Biochemist: The target is enoyl-CoA hydratase from Colwelliaceae: MSEKLVVGAKASLKKSFSDQDVRKFAEVSEDANPIHLDEAAASESIFKQRVVHGALVSSLFSAILGCDLPGQGTIFLGQTVSFKAPVFLNEEIEASVEVMSIHPKRAIVTFKLLALNPQGKVVIEGEAKVMALKHLI

The starting nanobody, numbered sequentially like the target, is: QVQLVESGGGLVRPGGSLRLSCAASGSLSIFNIVGWYRQAPGKQRELVARINSGGNTEYADSVKGRFTISRDNAKNAVYLQMNSLKPEDTAVYYCNADTGGKRSISYWGQGTQVTVSS

Structural biologist: Every structure and binding effect here is predicted, not measured.

Biochemist: Is complex formation predicted to be favoured or disfavoured by Arg103Leu, in the binder's CDR3?

Structural biologist: Strongly disfavoured. Arg103 lies against target Leu13 and forms a salt bridge with target Asp68. Leucine cannot supply that charge, which may be why no reliable pose emerges. The starting design stays.

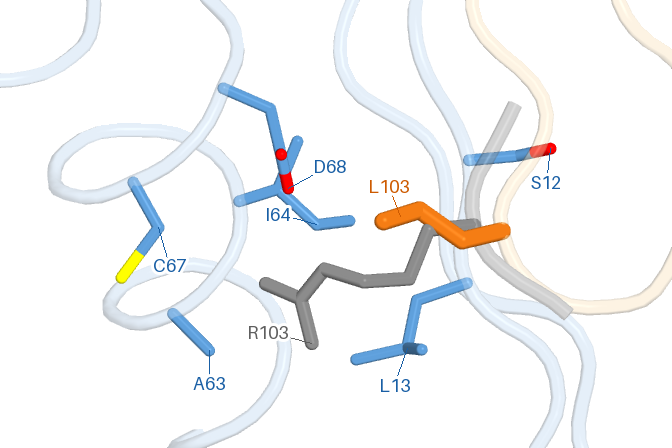
Arg103Leu near target Leu13 and Asp68, with the old side chain gray, the new one orange and target residues blue. Here and below, any dashes link polar atoms that lie close in one sampled model; some don't hold up in repeat predictions, and the text doesn't count them.

Biochemist: What's the predicted binding verdict on Asn96Asp, also in CDR3?

Structural biologist: Favourable: stronger binding. Neither residue holds a steady contact with the target here, so the contacts don't explain the gain. This becomes the running best.

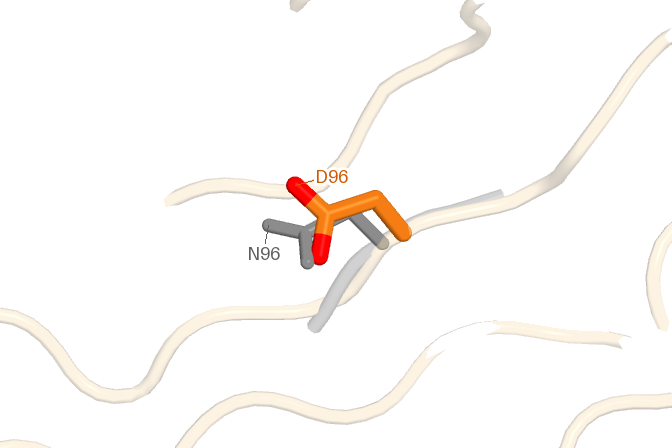
Asn96Asp, with no target residue close enough to draw.

Biochemist: Do Gly54Asp in CDR2 and Lys102Arg in CDR3 give better predicted affinity than the running best has?

Structural biologist: No, about equal, so neither is kept. Position 54 makes no lasting contact either way. Arg102 keeps lysine's backbone hydrogen bond to target Lys14, while resting against Lys14 instead of Leu13.

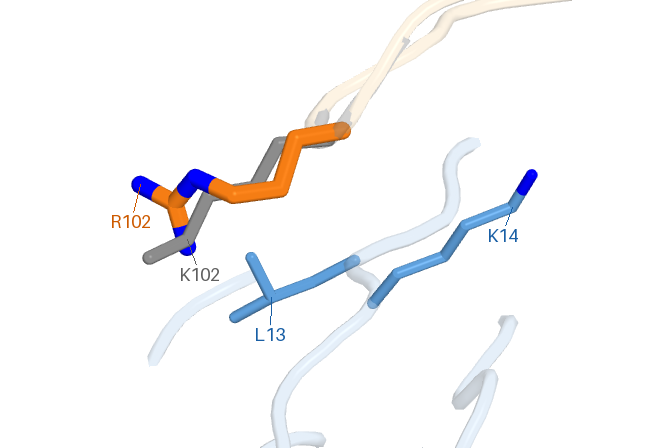
Lys102Arg beside target Leu13 and Lys14.

Biochemist: Do Lys102Ala and Arg103Ser favour or disfavour the modelled complex?

Structural biologist: They strongly disfavour it, leaving no dependable pose. Short side chains replace both long ones that lay against target Leu13, and the charge that paired with Asp68 goes. Either mutation could be responsible.

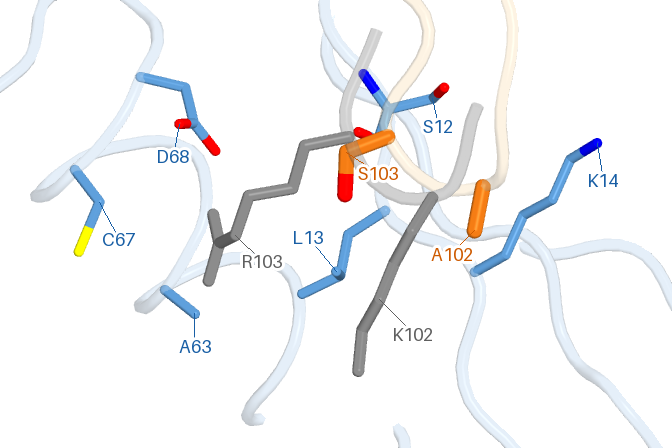
Lys102Ala and Arg103Ser laid onto the earlier pose, near target Leu13, Lys14 and Asp68.

Biochemist: What's the computed verdict on Lys102Gly with Tyr107Leu, both in CDR3?

Structural biologist: Unfavourable: much weaker binding, with no trustworthy pose. Lys102 touched target Leu13, and Tyr107 touched Ala9. Glycine removes a side chain and may loosen the loop, but this pair can't separate the two effects.

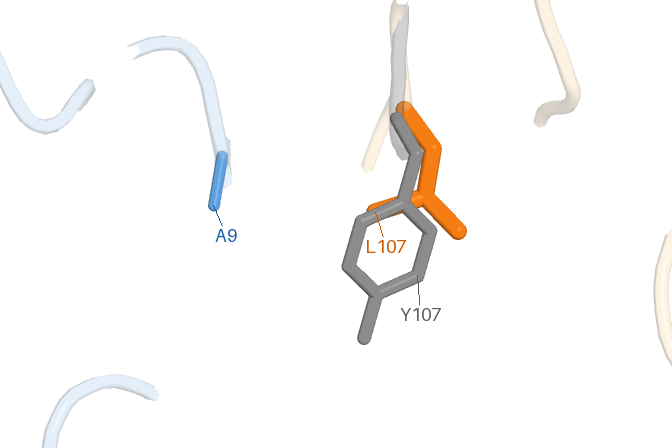
Tyr107Leu laid onto the earlier pose, beside target Ala9.

Biochemist: Does Lys102Arg alone improve the predicted affinity?

Structural biologist: No, it's about equal. Arginine retains the backbone pairing with target Lys14, adds a hydrogen bond to that residue's backbone, and trades contact with Leu13 for Lys14. Either long, basic side chain seems to serve, and Lys102 stays.

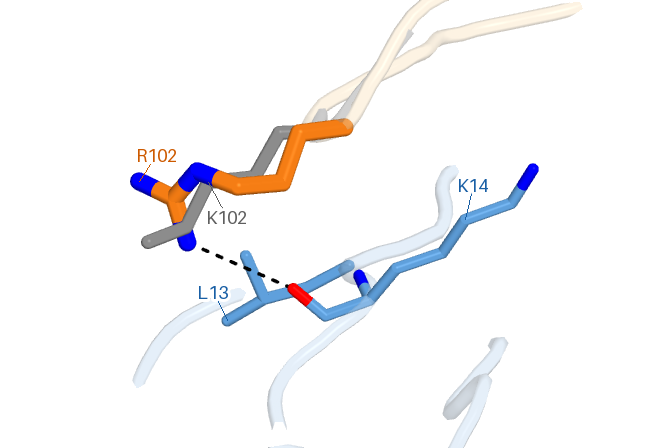
Lys102Arg next to target Leu13 and Lys14.

Biochemist: Is the modelled complex favoured or disfavoured by Ile30Arg, in CDR1?

Structural biologist: Neither. Isoleucine and arginine both lack a steady partner on the target, so the added charge apparently goes unused. It isn't kept.

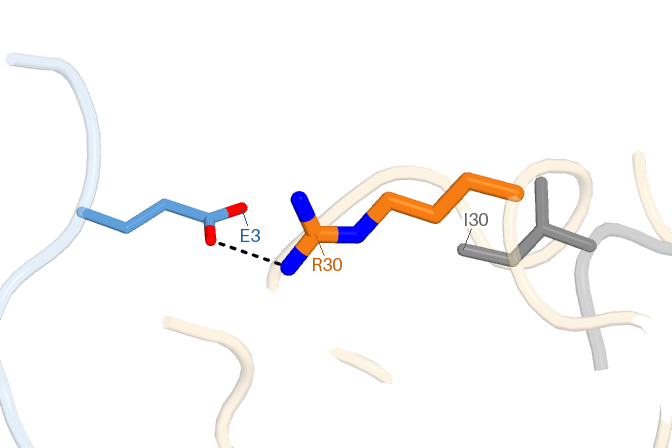
Ile30Arg with target Glu3.

Biochemist: What's the predicted verdict on Ile30Arg and Lys102Arg together with Ile105Phe in CDR3?

Structural biologist: Indifferent: no real change, so none is adopted. Ile105 only grazes target Lys10, Ala11 and Asp68, whereas the larger phenylalanine settles against Ala11 and Asp68. Arg30 still has no partner. Arg102 touches Leu13 and Lys14 but approaches the positive Lys15, which might offset the extra packing.

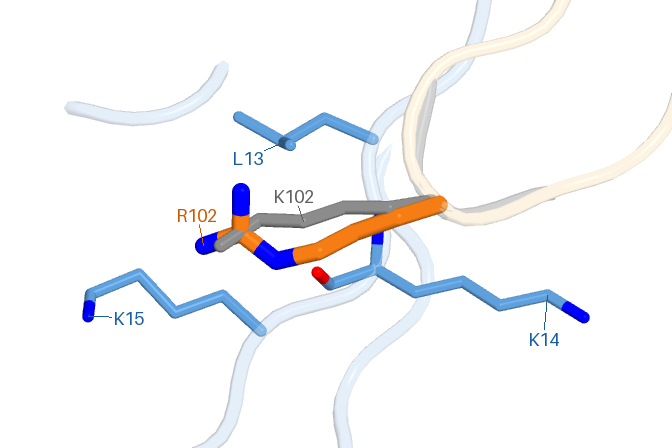
Lys102Arg among target Leu13, Lys14 and Lys15.

Biochemist: Does Ser106Thr, in CDR3, give better computed affinity?

Structural biologist: No, poorer. The backbone hydrogen bond to target Lys10 survives, but the pose shifts. Binder Ser104 loses its side-chain hydrogen bond to target Ser12, and Tyr107 leaves Ala9. Threonine's extra methyl may fit badly along this target strand.

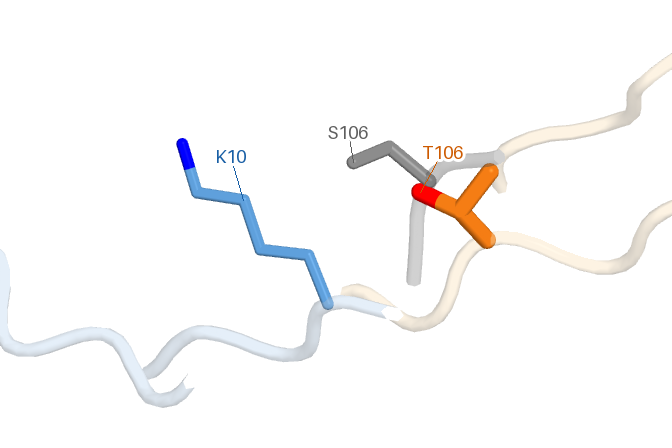
Ser106Thr beside target Lys10.

Biochemist: Is complex formation predicted to be favoured by Arg103Tyr with Ser104Trp?

Structural biologist: It's strongly disfavoured, and no credible pose is found. Ser104 held target Ser12 through both backbone and side chain, while Arg103 paired with Asp68. Two bulky aromatics probably suit these polar contacts poorly, though their shares are unclear.

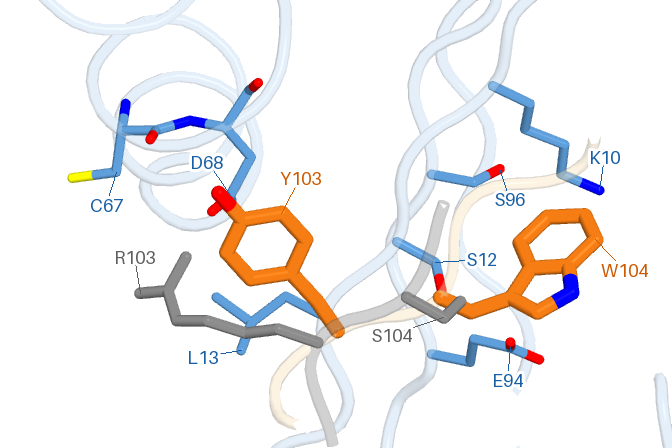
Arg103Tyr and Ser104Trp laid onto the earlier pose, near target Ser12, Leu13 and Asp68.

Biochemist: What's the modelled verdict on Lys102Gln with Ser104Tyr?

Structural biologist: Unfavourable: weaker binding, in a different pose. Gln102 loses lysine's contacts with target Leu13 and Lys14. Tyr104 leans on Lys14 instead of bonding to Ser12. The pair appears to undo CDR3's alignment with the target strand.

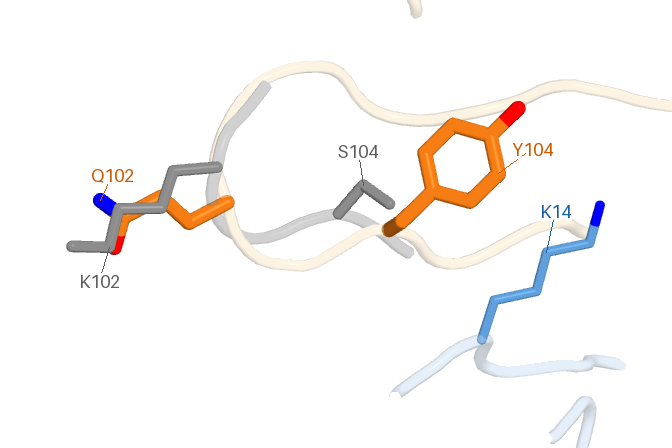
Lys102Gln and Ser104Tyr near target Lys14, with the old binder laid onto the new pose.

Biochemist: Do Lys102Arg and Ser106Gly give better predicted affinity than the running best has?

Structural biologist: Yes, far better, and both carry forward. Position 102 keeps its contacts with target Leu13 and Lys14, and Gly106 keeps the backbone bond to Lys10. The binder's framework now joins in: Gln44 hydrogen-bonds to target Glu125, and Arg45 forms a salt bridge with Glu98, despite the like charge of nearby Lys112.

Since Lys102Arg alone changed little, glycine is the likely driver. Having no side chain at 106 may let the nanobody sit closer, consistent with threonine's poorer showing.

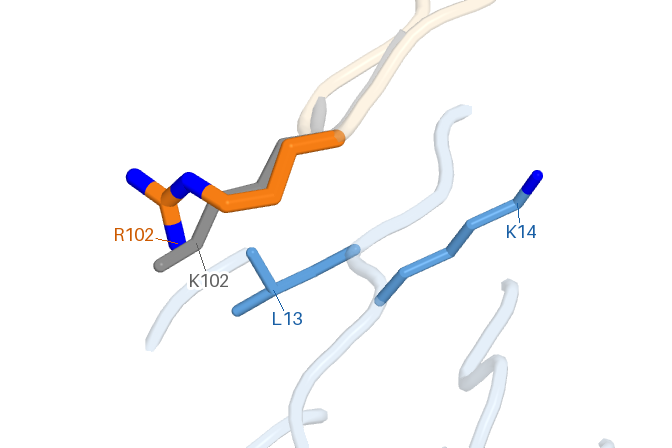
Lys102Arg alongside target Leu13 and Lys14.

Biochemist: Is the computed complex favoured or disfavoured by Tyr107Leu alone?

Structural biologist: Neither, so tyrosine stays. Tyr107 now touches target Val6 and Ala9. Leucine keeps only Ala9, and binder Gln44 loses its bond to Glu125, at no clear cost. That casts suspicion on Lys102Gly in the earlier pairing, although the surrounding design has since changed.

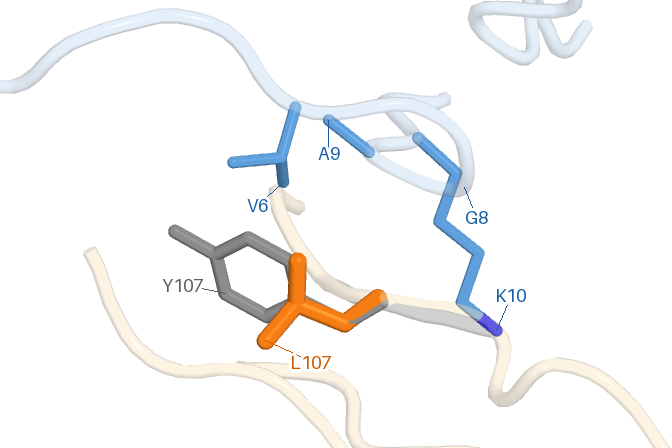
Tyr107Leu near target Val6 and Ala9.

Biochemist: What's the predicted verdict on Tyr107Phe?

Structural biologist: Indifferent, and it isn't adopted. Phenylalanine covers target Val6 and Ala9 as tyrosine does, suggesting that this nonpolar patch has no need of the hydroxyl.

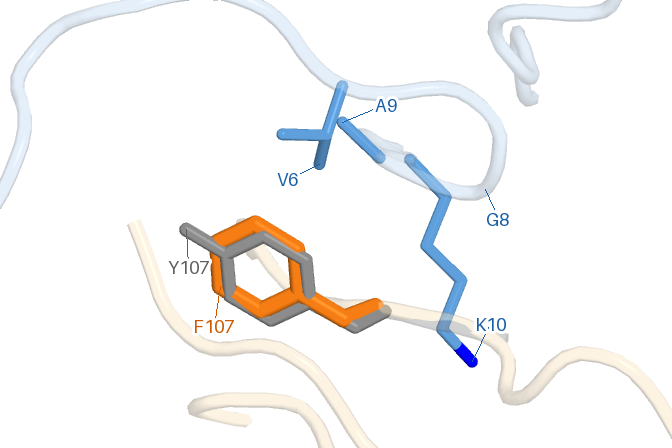
Tyr107Phe near target Val6 and Ala9.

Biochemist: Does Ser104Arg improve the modelled affinity?

Structural biologist: No, it's poorer. Arginine keeps the backbone bond to target Ser12 and gains a salt bridge with Glu94, while binder Gln1 gains a backbone bond to target Ser2. But serine's side-chain bond to Ser12 goes, and the new charge sits near target Lys14. Those costs seem to outweigh the gains.

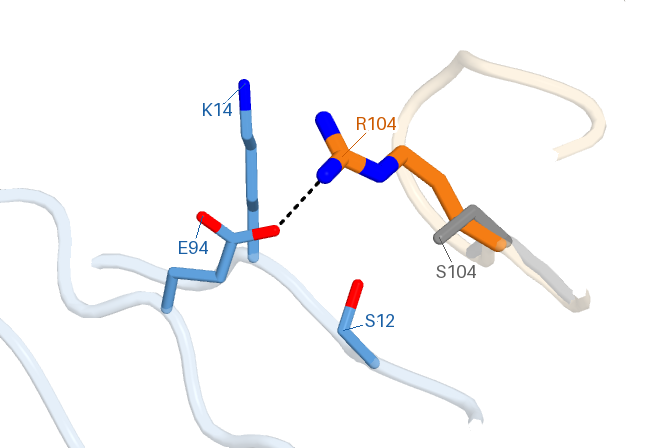
Ser104Arg among target Ser12, Lys14 and Glu94.

Biochemist: Do Asp98Leu and Gly101Asp, both in CDR3, favour the predicted complex?

Structural biologist: They strongly disfavour it. Asp98 forms a salt bridge with target Lys10, which leucine can only rest against. Asp101 gains a salt bridge with Lys14, which glycine merely brushed, but binder Arg102 loses Leu13 and Ser104 loses its side-chain bond to Ser12. The new charge pair apparently can't make up for the rest.

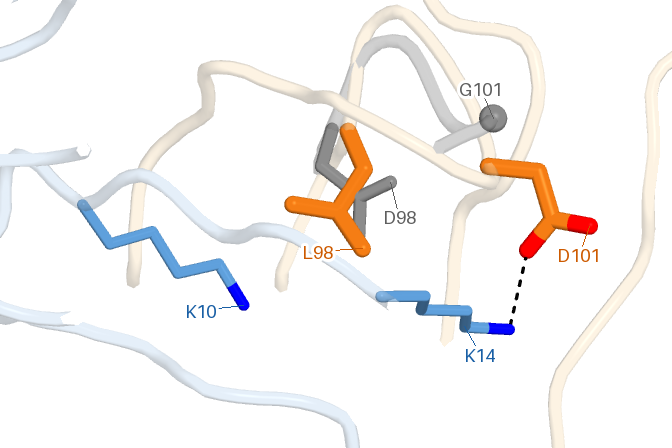
Asp98Leu and Gly101Asp with target Lys10 and Lys14.

Biochemist: What's the computed verdict on Asp98Gly with Ser104Ala?

Structural biologist: Unfavourable: much weaker binding, without a convincing pose. The pair removes the carboxylate that met target Lys10 and the hydroxyl that met Ser12. Either loss, or both, could explain it.

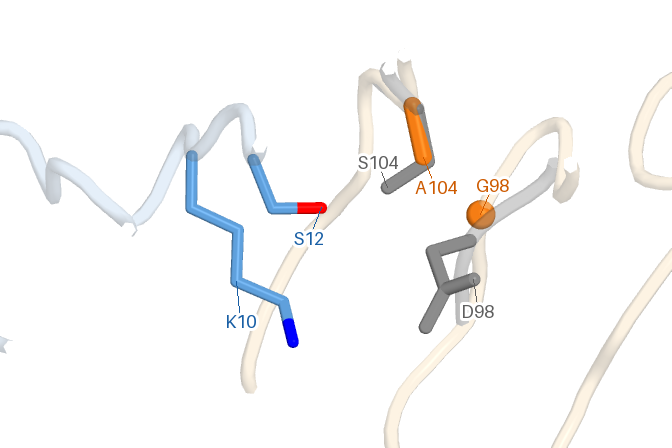
Asp98Gly and Ser104Ala laid onto the earlier pose, near target Lys10 and Ser12.

Biochemist: Do Ile30Arg, Ile105Phe and the CDR2 mutation Asn56Ser give better predicted affinity than the running best has?

Structural biologist: Yes, better, and all three are kept. Arg30 forms a salt bridge with target Glu3, where isoleucine had no steady contact. Position 105 moves from Asp68 to Leu69, a natural nonpolar partner for phenylalanine, and binder Asp98 adds packing against Lys10. Position 56 has no steady contact before or after.

Arg30 and Phe105 brought no gain earlier, so they may depend on the Gly106 setting, but no single mutation can take the credit.

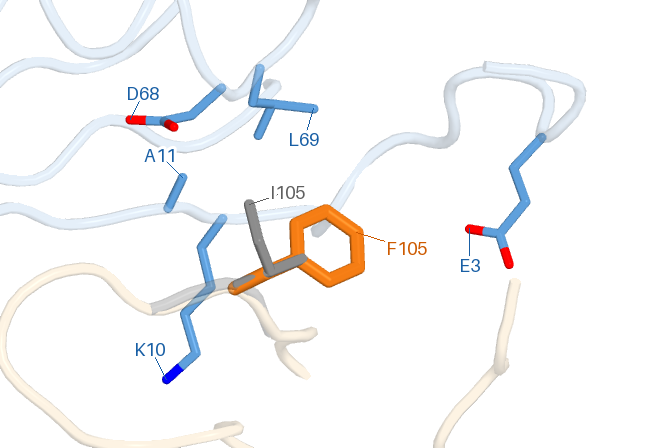
Ile105Phe near target Ala11, Asp68 and Leu69.

Biochemist: Which design is best overall?

Structural biologist: That last one, with a confidently modelled interface and far better predicted binding than the start. It carries Ile30Arg, Asn56Ser, Asn96Asp, Lys102Arg, Ile105Phe and Ser106Gly: QVQLVESGGGLVRPGGSLRLSCAASGSLSRFNIVGWYRQAPGKQRELVARINSGGSTEYADSVKGRFTISRDNAKNAVYLQMNSLKPEDTAVYYCDADTGGRRSFGYWGQGTQVTVSS

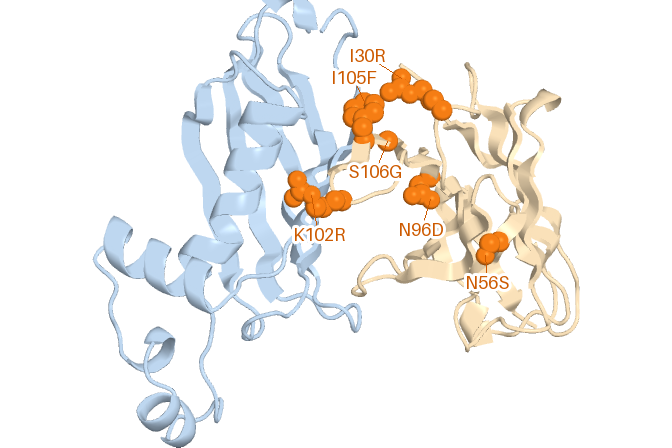
The final complex, with the target pale blue, the binder pale orange and side chains that differ from the start as orange spheres.

Biochemist: So what does this target want from a binder?

Structural biologist: The predictions favour a binder that runs along the target's strand, with backbone bonds from Arg102, Ser104, Gly106 and Trp108 to target Lys14, Ser12, Lys10 and Gly8, respectively. They favour a long, basic side chain at 102, arginine at 103 for target Asp68, serine at 104 for Ser12, and glycine at 106.

Around that core, binder Asp96 and Asp98 both pair with target Lys10 in the final model, Arg30 with Glu3, and Arg45 with Glu98, while Gln44 bonds to Glu125. Phe105 meets target Leu69, and position 107 accepts tyrosine, phenylalanine or leucine against Ala9.

They argue against replacing Arg103 or Ser104 and against branching at 106. On the evidence of paired mutations only, they also discourage shortening 102 or removing the charge at 98. A new salt bridge is not expected to help if it costs the contacts along that strand.